Interviewer: The site on this bacterial OmpA family protein mixes exposed aromatic rings and small alanines with charged side chains, across a helix and its neighbouring loops. How does a binder cover the greasy parts while accommodating the polar ones? We begin with a 63-residue helical minibinder.

Target: MPDAATKLQIQELLNKIQDAYFDFARHTLRPDAETALRANSKTLSEIIQQYPDFRLTVEGYCDERGSDEFNMALGDARAKQAKDYLVSLGLPGGQLKTVSYGKEKQVCTEHDEDCWQKNRRAHLTQAQ

Starting binder: EKFFEVDLEKFFEELDKMFEKMRKSGGETEEEIYEELEKIFEEFLKKNGLKPEDYREFRKYKR

In silico complex, binder last:
Amino acid sequence: MPDAATKLQIQELLNKIQDAYFDFARHTLRPDAETALRANSKTLSEIIQQYPDFRLTVEGYCDERGSDEFNMALGDARAKQAKDYLVSLGLPGGQLKTVSYGKEKQVCTEHDEDCWQKNRRAHLTQAQ
Amino acid sequence: EKFFEVDLEKFFEELDKMFEKMRKSGGETEEEIYEELEKIFEEFLKKNGLKPEDYREFRKYKR
């Protein structure tokens, strides 16, 4: 278990991690999402170098529209796309897992495109 | 889980092709597009022997 100073260093690096955003009903990575994930890969490599047991969860999210089941599937596809891209950049696939929250845990609840865009994302967190 | 992951990946590849076709046609709202994608998803599940209650179980399997 890392000491307090190491946990603080990891948290500071994690604060630099960016979300990867998606277009309506799409699971494919936009160019800006690829740019964000490339930056994330550098930060995550730094974390893994300092803490080799670090594990990451790639979370997939959708906006509110559509069925729970479709959005669970779409969220999984989004998380997988983000994970696969990170692995292609050199991150160890065995330390990354995916989860879909579908349209659960919305970060924005207004019924407009600005809000829906915030929810269509892959979010990276430390795995427990 | 691997079975569902493989099937969903292939499904979304085909869905992307249909999405692009609908965008090129023009005229559909995002709501109309989403309704069509939902119908295709439901047919995909039926084709693979899945029932309405299986839709709800996706969440348990993926968590």

Designer: Its first two helices lie against the target's helix around F70 and the loop from F24 to T28, while its third reaches target M72. Every structure and binding effect here is a computed prediction, with nothing measured. Each candidate is compared with the working design, the best so far, and replaces it only by doing better.

Interviewer: What does E30L do in the binder's second helix?

Designer: It underperforms in silico. Leucine still rests on target F24 but cannot form the glutamate's salt bridge to target R65. Binder E31 takes over that bridge, while binder I33 loses F24, so the extra hydrophobicity seems to buy nothing.

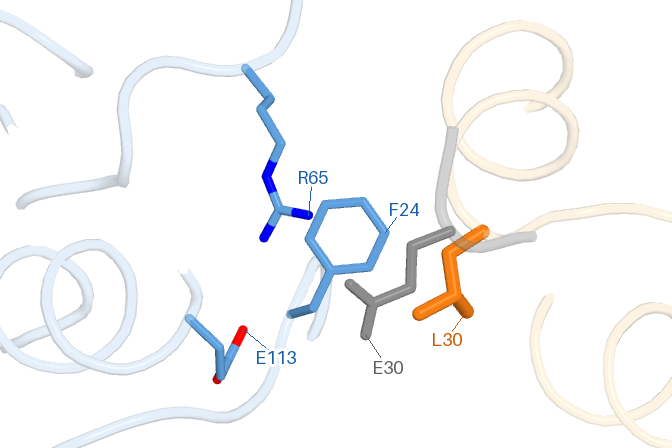
E30L beside target F24, R65 and E113, with the old side chain gray, the new one orange and target residues blue. In every panel, a dashed line is a polar contact in that particular model; the discussion ignores those that don't recur across predictions.

Interviewer: And F41M in the second helix, with F58N in the third?

Designer: That candidate is predicted to bind far more weakly, and no reliable complex emerges. F41 had covered target E69, F70 and A73, whereas F58 had no consistent target contact. Losing either ring could be responsible, through the interface or the binder's own fold.

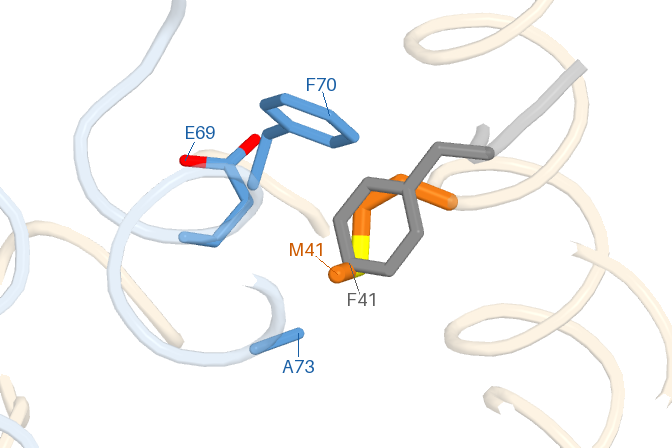
F41M with target E69, F70 and A73.

Interviewer: What about L8Y and F11W in the first helix?

Designer: They are expected to hurt. Tyrosine gives up the leucine's faint contact with target A73, and tryptophan now reaches that alanine. Binder F12 loses target F70, A73 and L74 and picks up K80, suggesting that the added bulk displaces it.

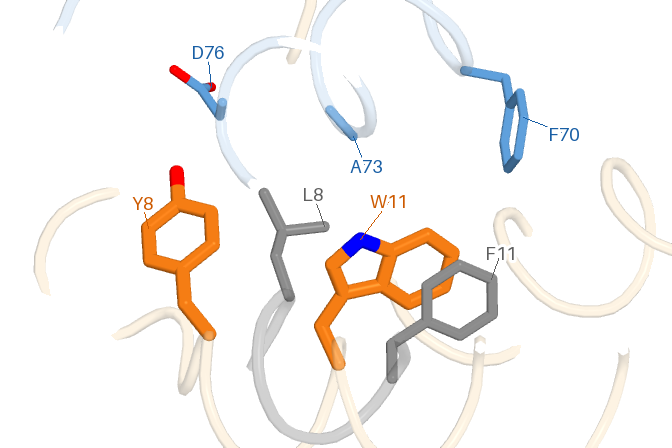
L8Y and F11W with target F70, A73 and D76.

Interviewer: How does F19K fare, further along that helix?

Designer: It is predicted to diminish binding. The ring lay against target F24 and R26. Lysine hydrogen-bonds to the backbone of target A25 but brings a positive charge near R26, and binder E20 loses its salt bridge to that arginine. Repulsion and lost packing probably both matter.

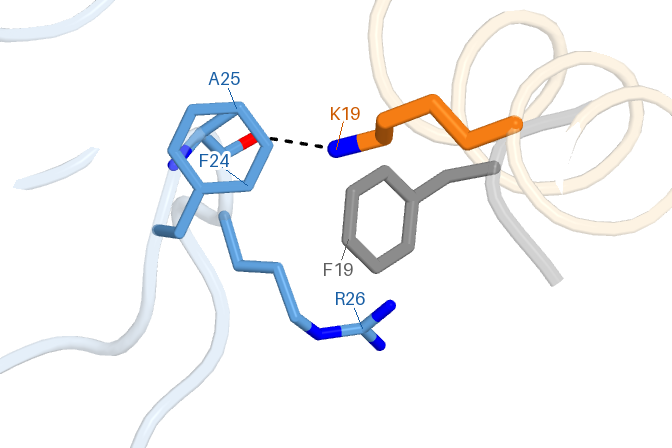
F19K with target F24, A25 and R26.

Interviewer: What happens with F12M in the first helix and P52L in the third?

Designer: The pair outperforms in silico and enters the working design. Methionine keeps target F70, A73 and L74 while letting go of H27 and A77, and binder D16 gains contacts with target H27 and T28. Leucine reaches target E69, where proline had no lasting contact. The salt bridge to target R65 also passes from binder E30 to E31. A flexible methionine may fit better, but the credit cannot be divided.

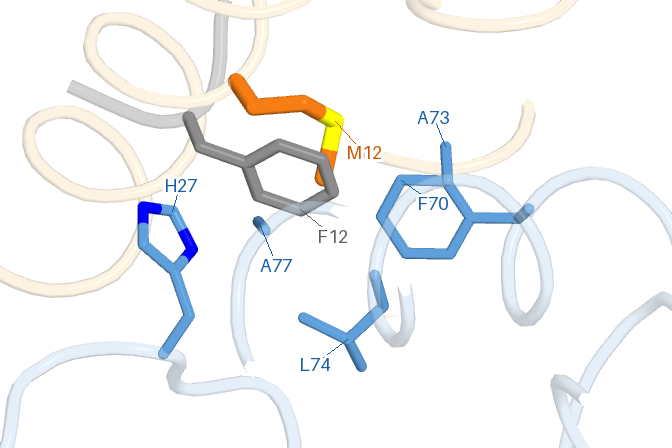
F12M with target H27, F70, A73, L74 and A77.

Interviewer: Suppose M12L is combined with E31Q in the second helix?

Designer: The candidate underperforms badly in silico. Leucine touches target H27 and A77 instead of the hydrophobic F70, A73 and L74, perhaps because its branched shape fits there poorly. Glutamine drops the bridge to target R65, though binder E30 recovers it. Binder D16 also loses its hydrogen bond to target T28.

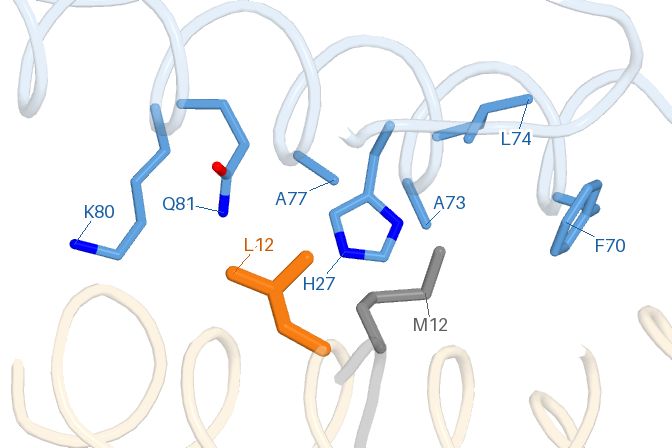
M12L with target H27, F70, A73, L74, A77, K80 and Q81.

Interviewer: What does E20F do in the first helix?

Designer: It is predicted to weaken binding. A salt bridge with target R26 gives way to a ring that only grazes the arginine, and binder M12 slips off target F70. An acid appears to be the better partner here.

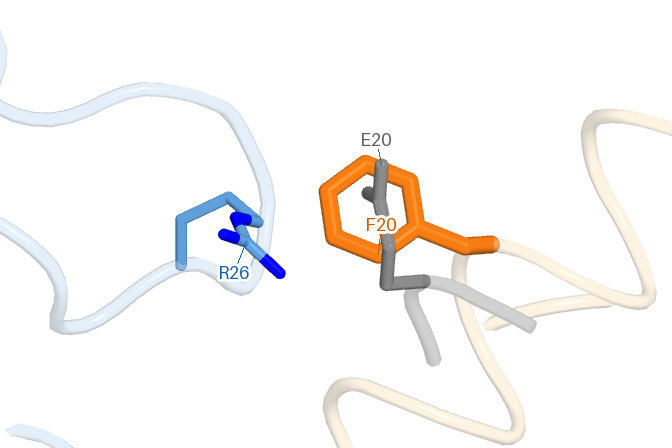
E20F with target R26.

Interviewer: And Y34F in the second helix?

Designer: It is predicted to bind more tightly, so it is carried forward. The ring keeps its packing against target F24, A25, G66 and F70, while the hydrogen bonds to target N71 and the R65 backbone disappear. Burying a hydroxyl means stripping away its water, and those bonds may not have repaid the cost.

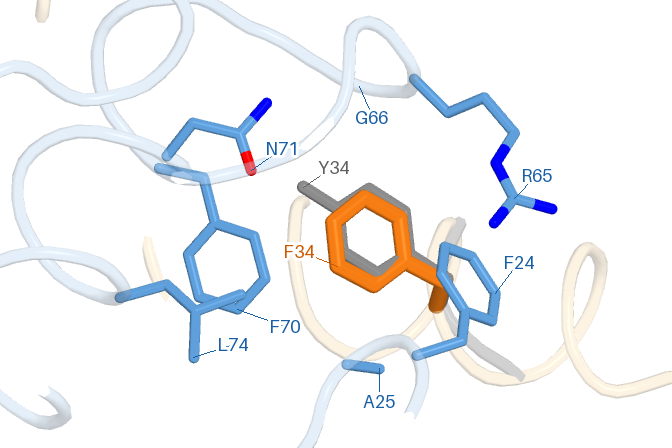
Y34F with target F24, A25, R65, G66, F70, N71 and L74.

Interviewer: What about R63Q, at the binder's tail?

Designer: Predicted binding is essentially unchanged, and arginine stays. Either side chain rests on V99 in a target strand, a contact that apparently needs no charge.

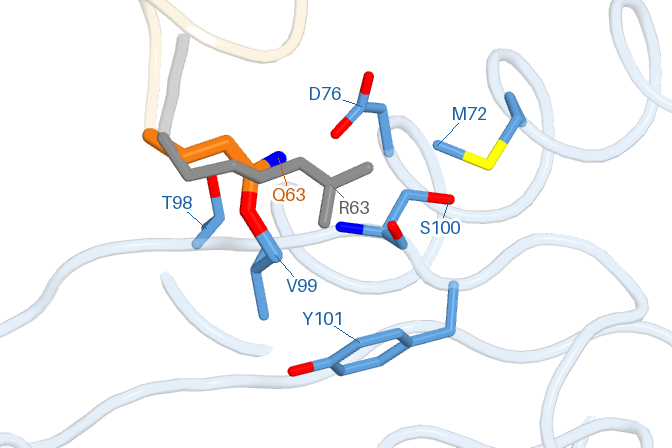
R63Q with target M72, D76, T98, V99, S100 and Y101.

Interviewer: How do E9L and D16E fare in the first helix?

Designer: They come out about level in silico, so neither is kept. Leucine trades a salt bridge with target K80 for packing on D76, A77 and K80, and removes an acid from near target D84. Glutamate preserves the aspartate's bridge to target R26 and adds hydrogen bonds around H27 and T28. The mutations could each be neutral, or could cancel.

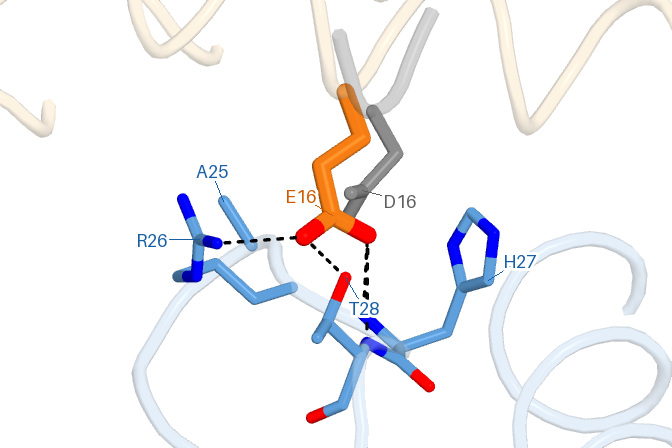
D16E with target A25, R26, H27 and T28.

Interviewer: And E9L together with R59I in the third helix?

Designer: This pairing is predicted to boost binding, and both mutations join the working design. L9 again lies across target D76, A77 and K80. Isoleucine gives up the arginine's bridge to target D76 and settles on M72, while binder R63 gains target Y101 and a bridge to E104. Nonpolar cover seems to suit this stretch of helix, though neither mutation is tested alone.

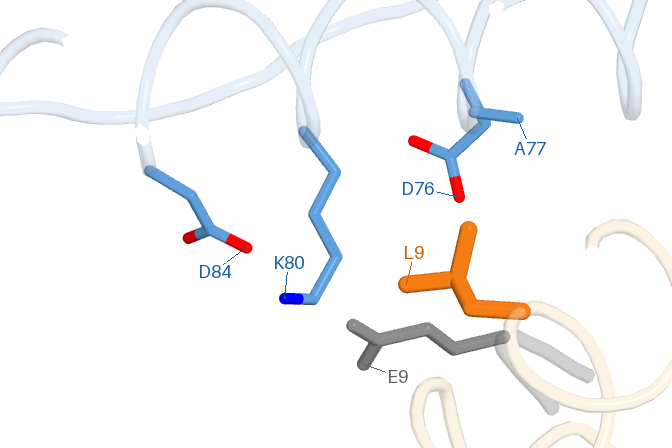
E9L with target D76, A77, K80 and D84.

Interviewer: What follows from D16T with E38Y, in the second helix?

Designer: They are expected to hurt severely, leaving no dependable binding arrangement. D16 had engaged target R26, H27 and T28, while E38 hydrogen-bonded to target S67 and its backbone. Threonine is short and uncharged and tyrosine is bulky, so either could disrupt a polar anchor.

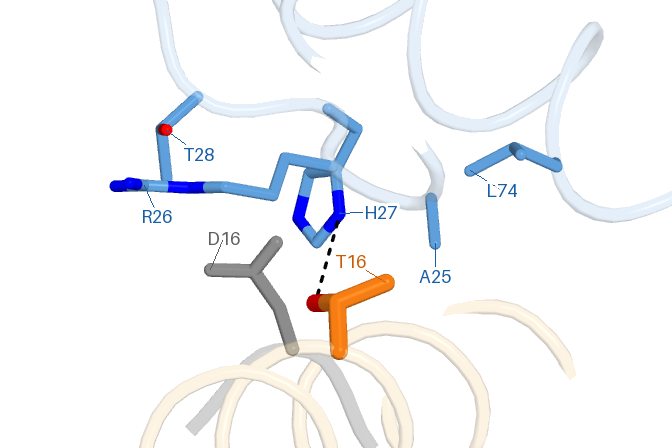
D16T with target A25, R26, H27, T28 and L74.

Interviewer: What does E13D do in the first helix?

Designer: It neither helps nor hurts appreciably in silico, and is not adopted. Glutamate only brushed target H27 and Q81, whereas aspartate hydrogen-bonds to H27. Binder R63 meanwhile loses target V99. A new bond at the rim may gain little over bonding to water.

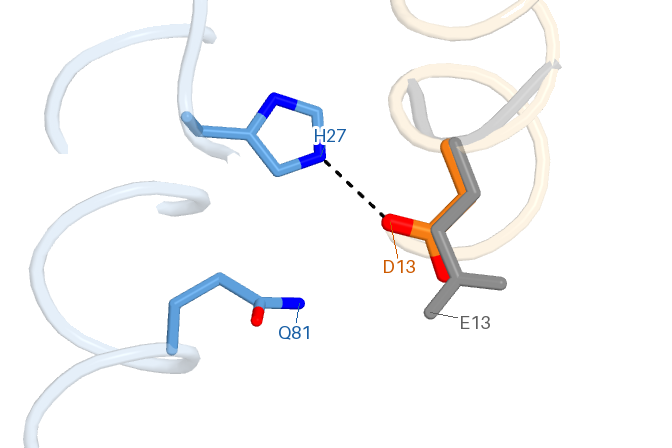
E13D with target H27 and Q81.

Interviewer: And E38Q?

Designer: It is predicted to bind about as well, so glutamate remains. Glutamine still packs against target G66 and F70 and bonds to the S67 backbone, losing the bond to the serine's side chain. The negative charge therefore looks dispensable.

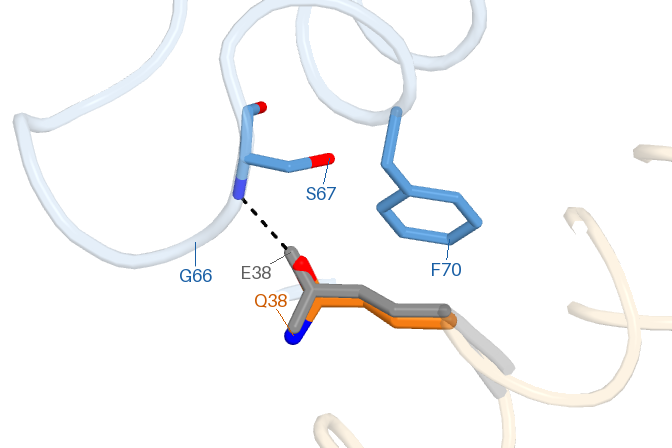
E38Q with target G66, S67 and F70.

Interviewer: What about the neighbouring mutations L37F and E38R?

Designer: Together they underperform in silico, and the binder sits differently. Phenylalanine reaches target E69, F70 and A73, where leucine merely skimmed F70, but arginine holds no stable target contact. The added packing may not make up for losing the hydrogen bonds to target S67.

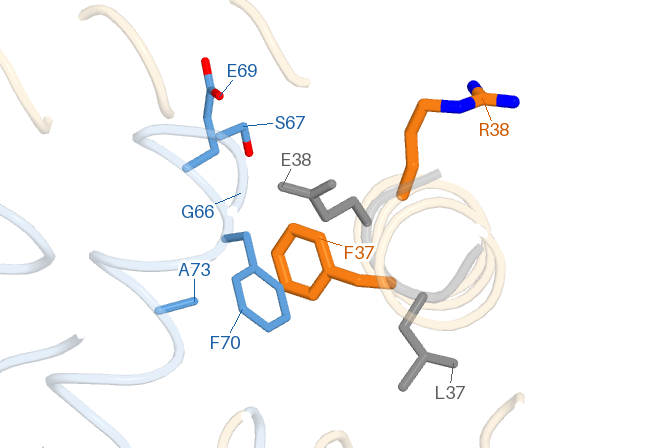
L37F and E38R with target G66, S67, E69, F70 and A73.

Interviewer: How does the binder take F19H and L52H?

Designer: Predicted binding is much weaker. H19 still touches target A25 and R26, and H52 keeps target E69 and adds a hydrogen bond to it. Elsewhere, binder L15 loses target F70, and binder D16 loses its bond to the target H27 backbone. Polar rings may be costlier to bury, but the contacts hardly explain so large a drop.

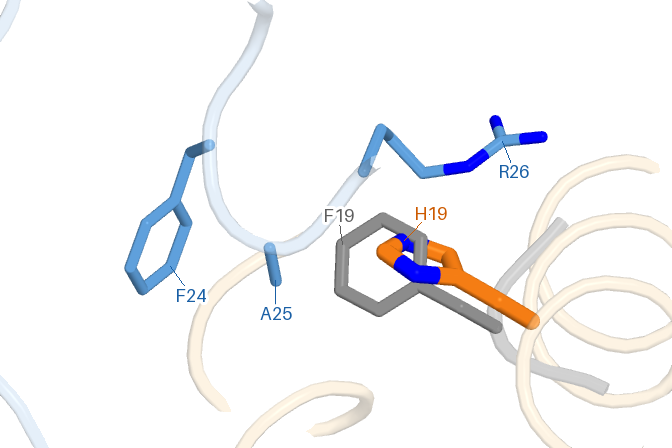
F19H with target F24, A25 and R26.

Interviewer: What happens with E38P and F41L?

Designer: They are predicted to diminish binding sharply, with no trustworthy complex. Proline cannot make the glutamate's bonds to target S67 and tends to break helices. Leucine offers less surface than the ring that covered target E69, F70 and A73. Either could be to blame.

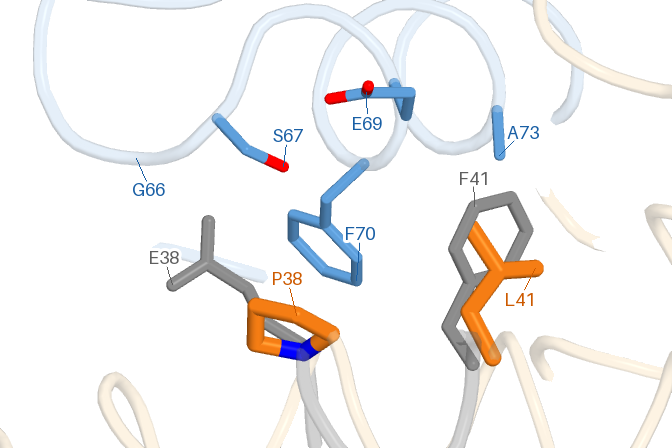
E38P and F41L with target G66, S67, E69, F70 and A73.

Interviewer: And L15F in the first helix, with Y55I in the third?

Designer: That combination is expected to hurt. Position 15 touches target F70 either way. Tyrosine spanned target E69, M72 and A73 and hydrogen-bonded to the A73 backbone, whereas isoleucine retains only E69. That shorter reach is a plausible cause, though crowding by F15 is not excluded.

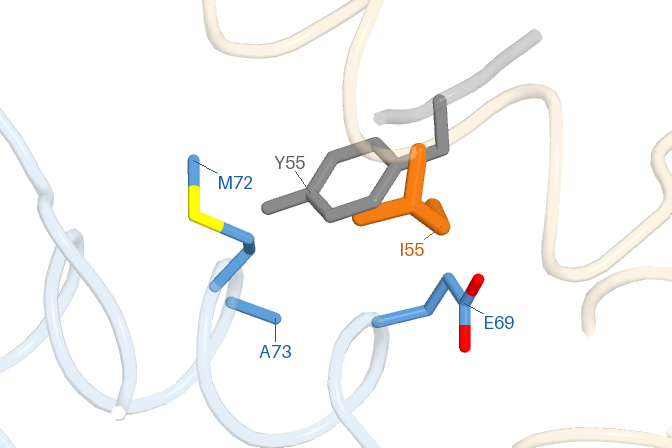
Y55I with target E69, M72 and A73.

Interviewer: What do L9F and L37A do?

Designer: The candidate underperforms by a wide margin in silico. Phenylalanine keeps target A77 and K80 but loses D76, and position 37 remains only marginally in touch with target F70. These small differences leave the result largely unexplained, although alanine might loosen the binder's own core.

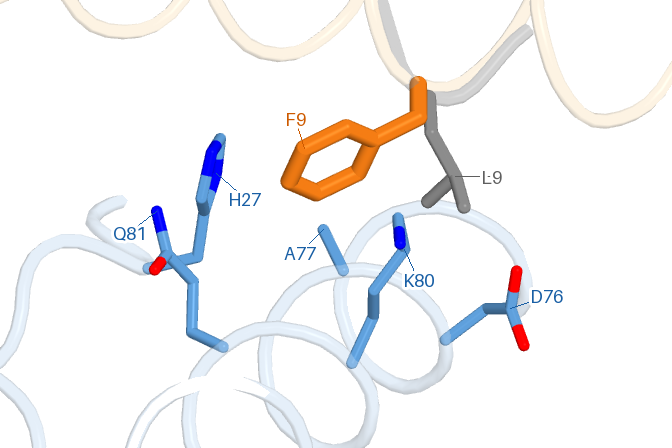
L9F with target H27, D76, A77, K80 and Q81.

Interviewer: Which design comes out best overall?

Designer: The one carrying E9L, F12M, Y34F, P52L and R59I. It far outperforms the starting binder in silico, and its interface is predicted with confidence.

Final binder: EKFFEVDLLKFMEELDKMFEKMRKSGGETEEEIFEELEKIFEEFLKKNGLKLEDYREFIKYKR

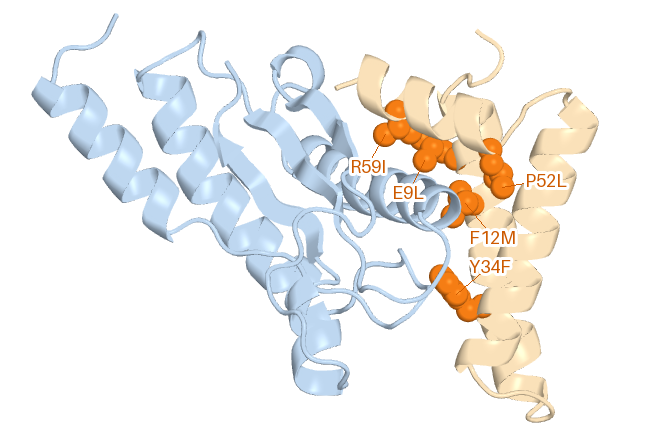
The final complex, with the target pale blue, the binder pale orange and side chains that differ from the start as orange spheres.

Interviewer: So what does this target want from a binder?

Designer: The predictions favor a nonpolar centre around target F70 and A73, supplied by binder M12, L15, F34 and F41. At position 34, phenylalanine is preferred to tyrosine despite the lost hydrogen bonds. Binder L9, L52, Y55 and I59 extend that cover along the target helix, although the evidence for them, as for M12, L15 and F41, comes from paired mutations.

Around that centre, the predictions favor acids at binder positions 16 and 20 facing target R26, with phenylalanine at 19 beside them, and an acid near target R65. Position 38 appears to need a hydrogen-bond partner for the target S67 backbone, and either glutamate or glutamine serves. The tested changes at binder positions 13 and 63 matter little.

The predictions argue against a positive charge beside target R26, replacing the acids at binder 20 or 30 with hydrophobic residues, and extra bulk at 8 and 11 together. Every candidate that replaces F41, or puts tyrosine, arginine or proline at 38, also falls behind, though always with another mutation present.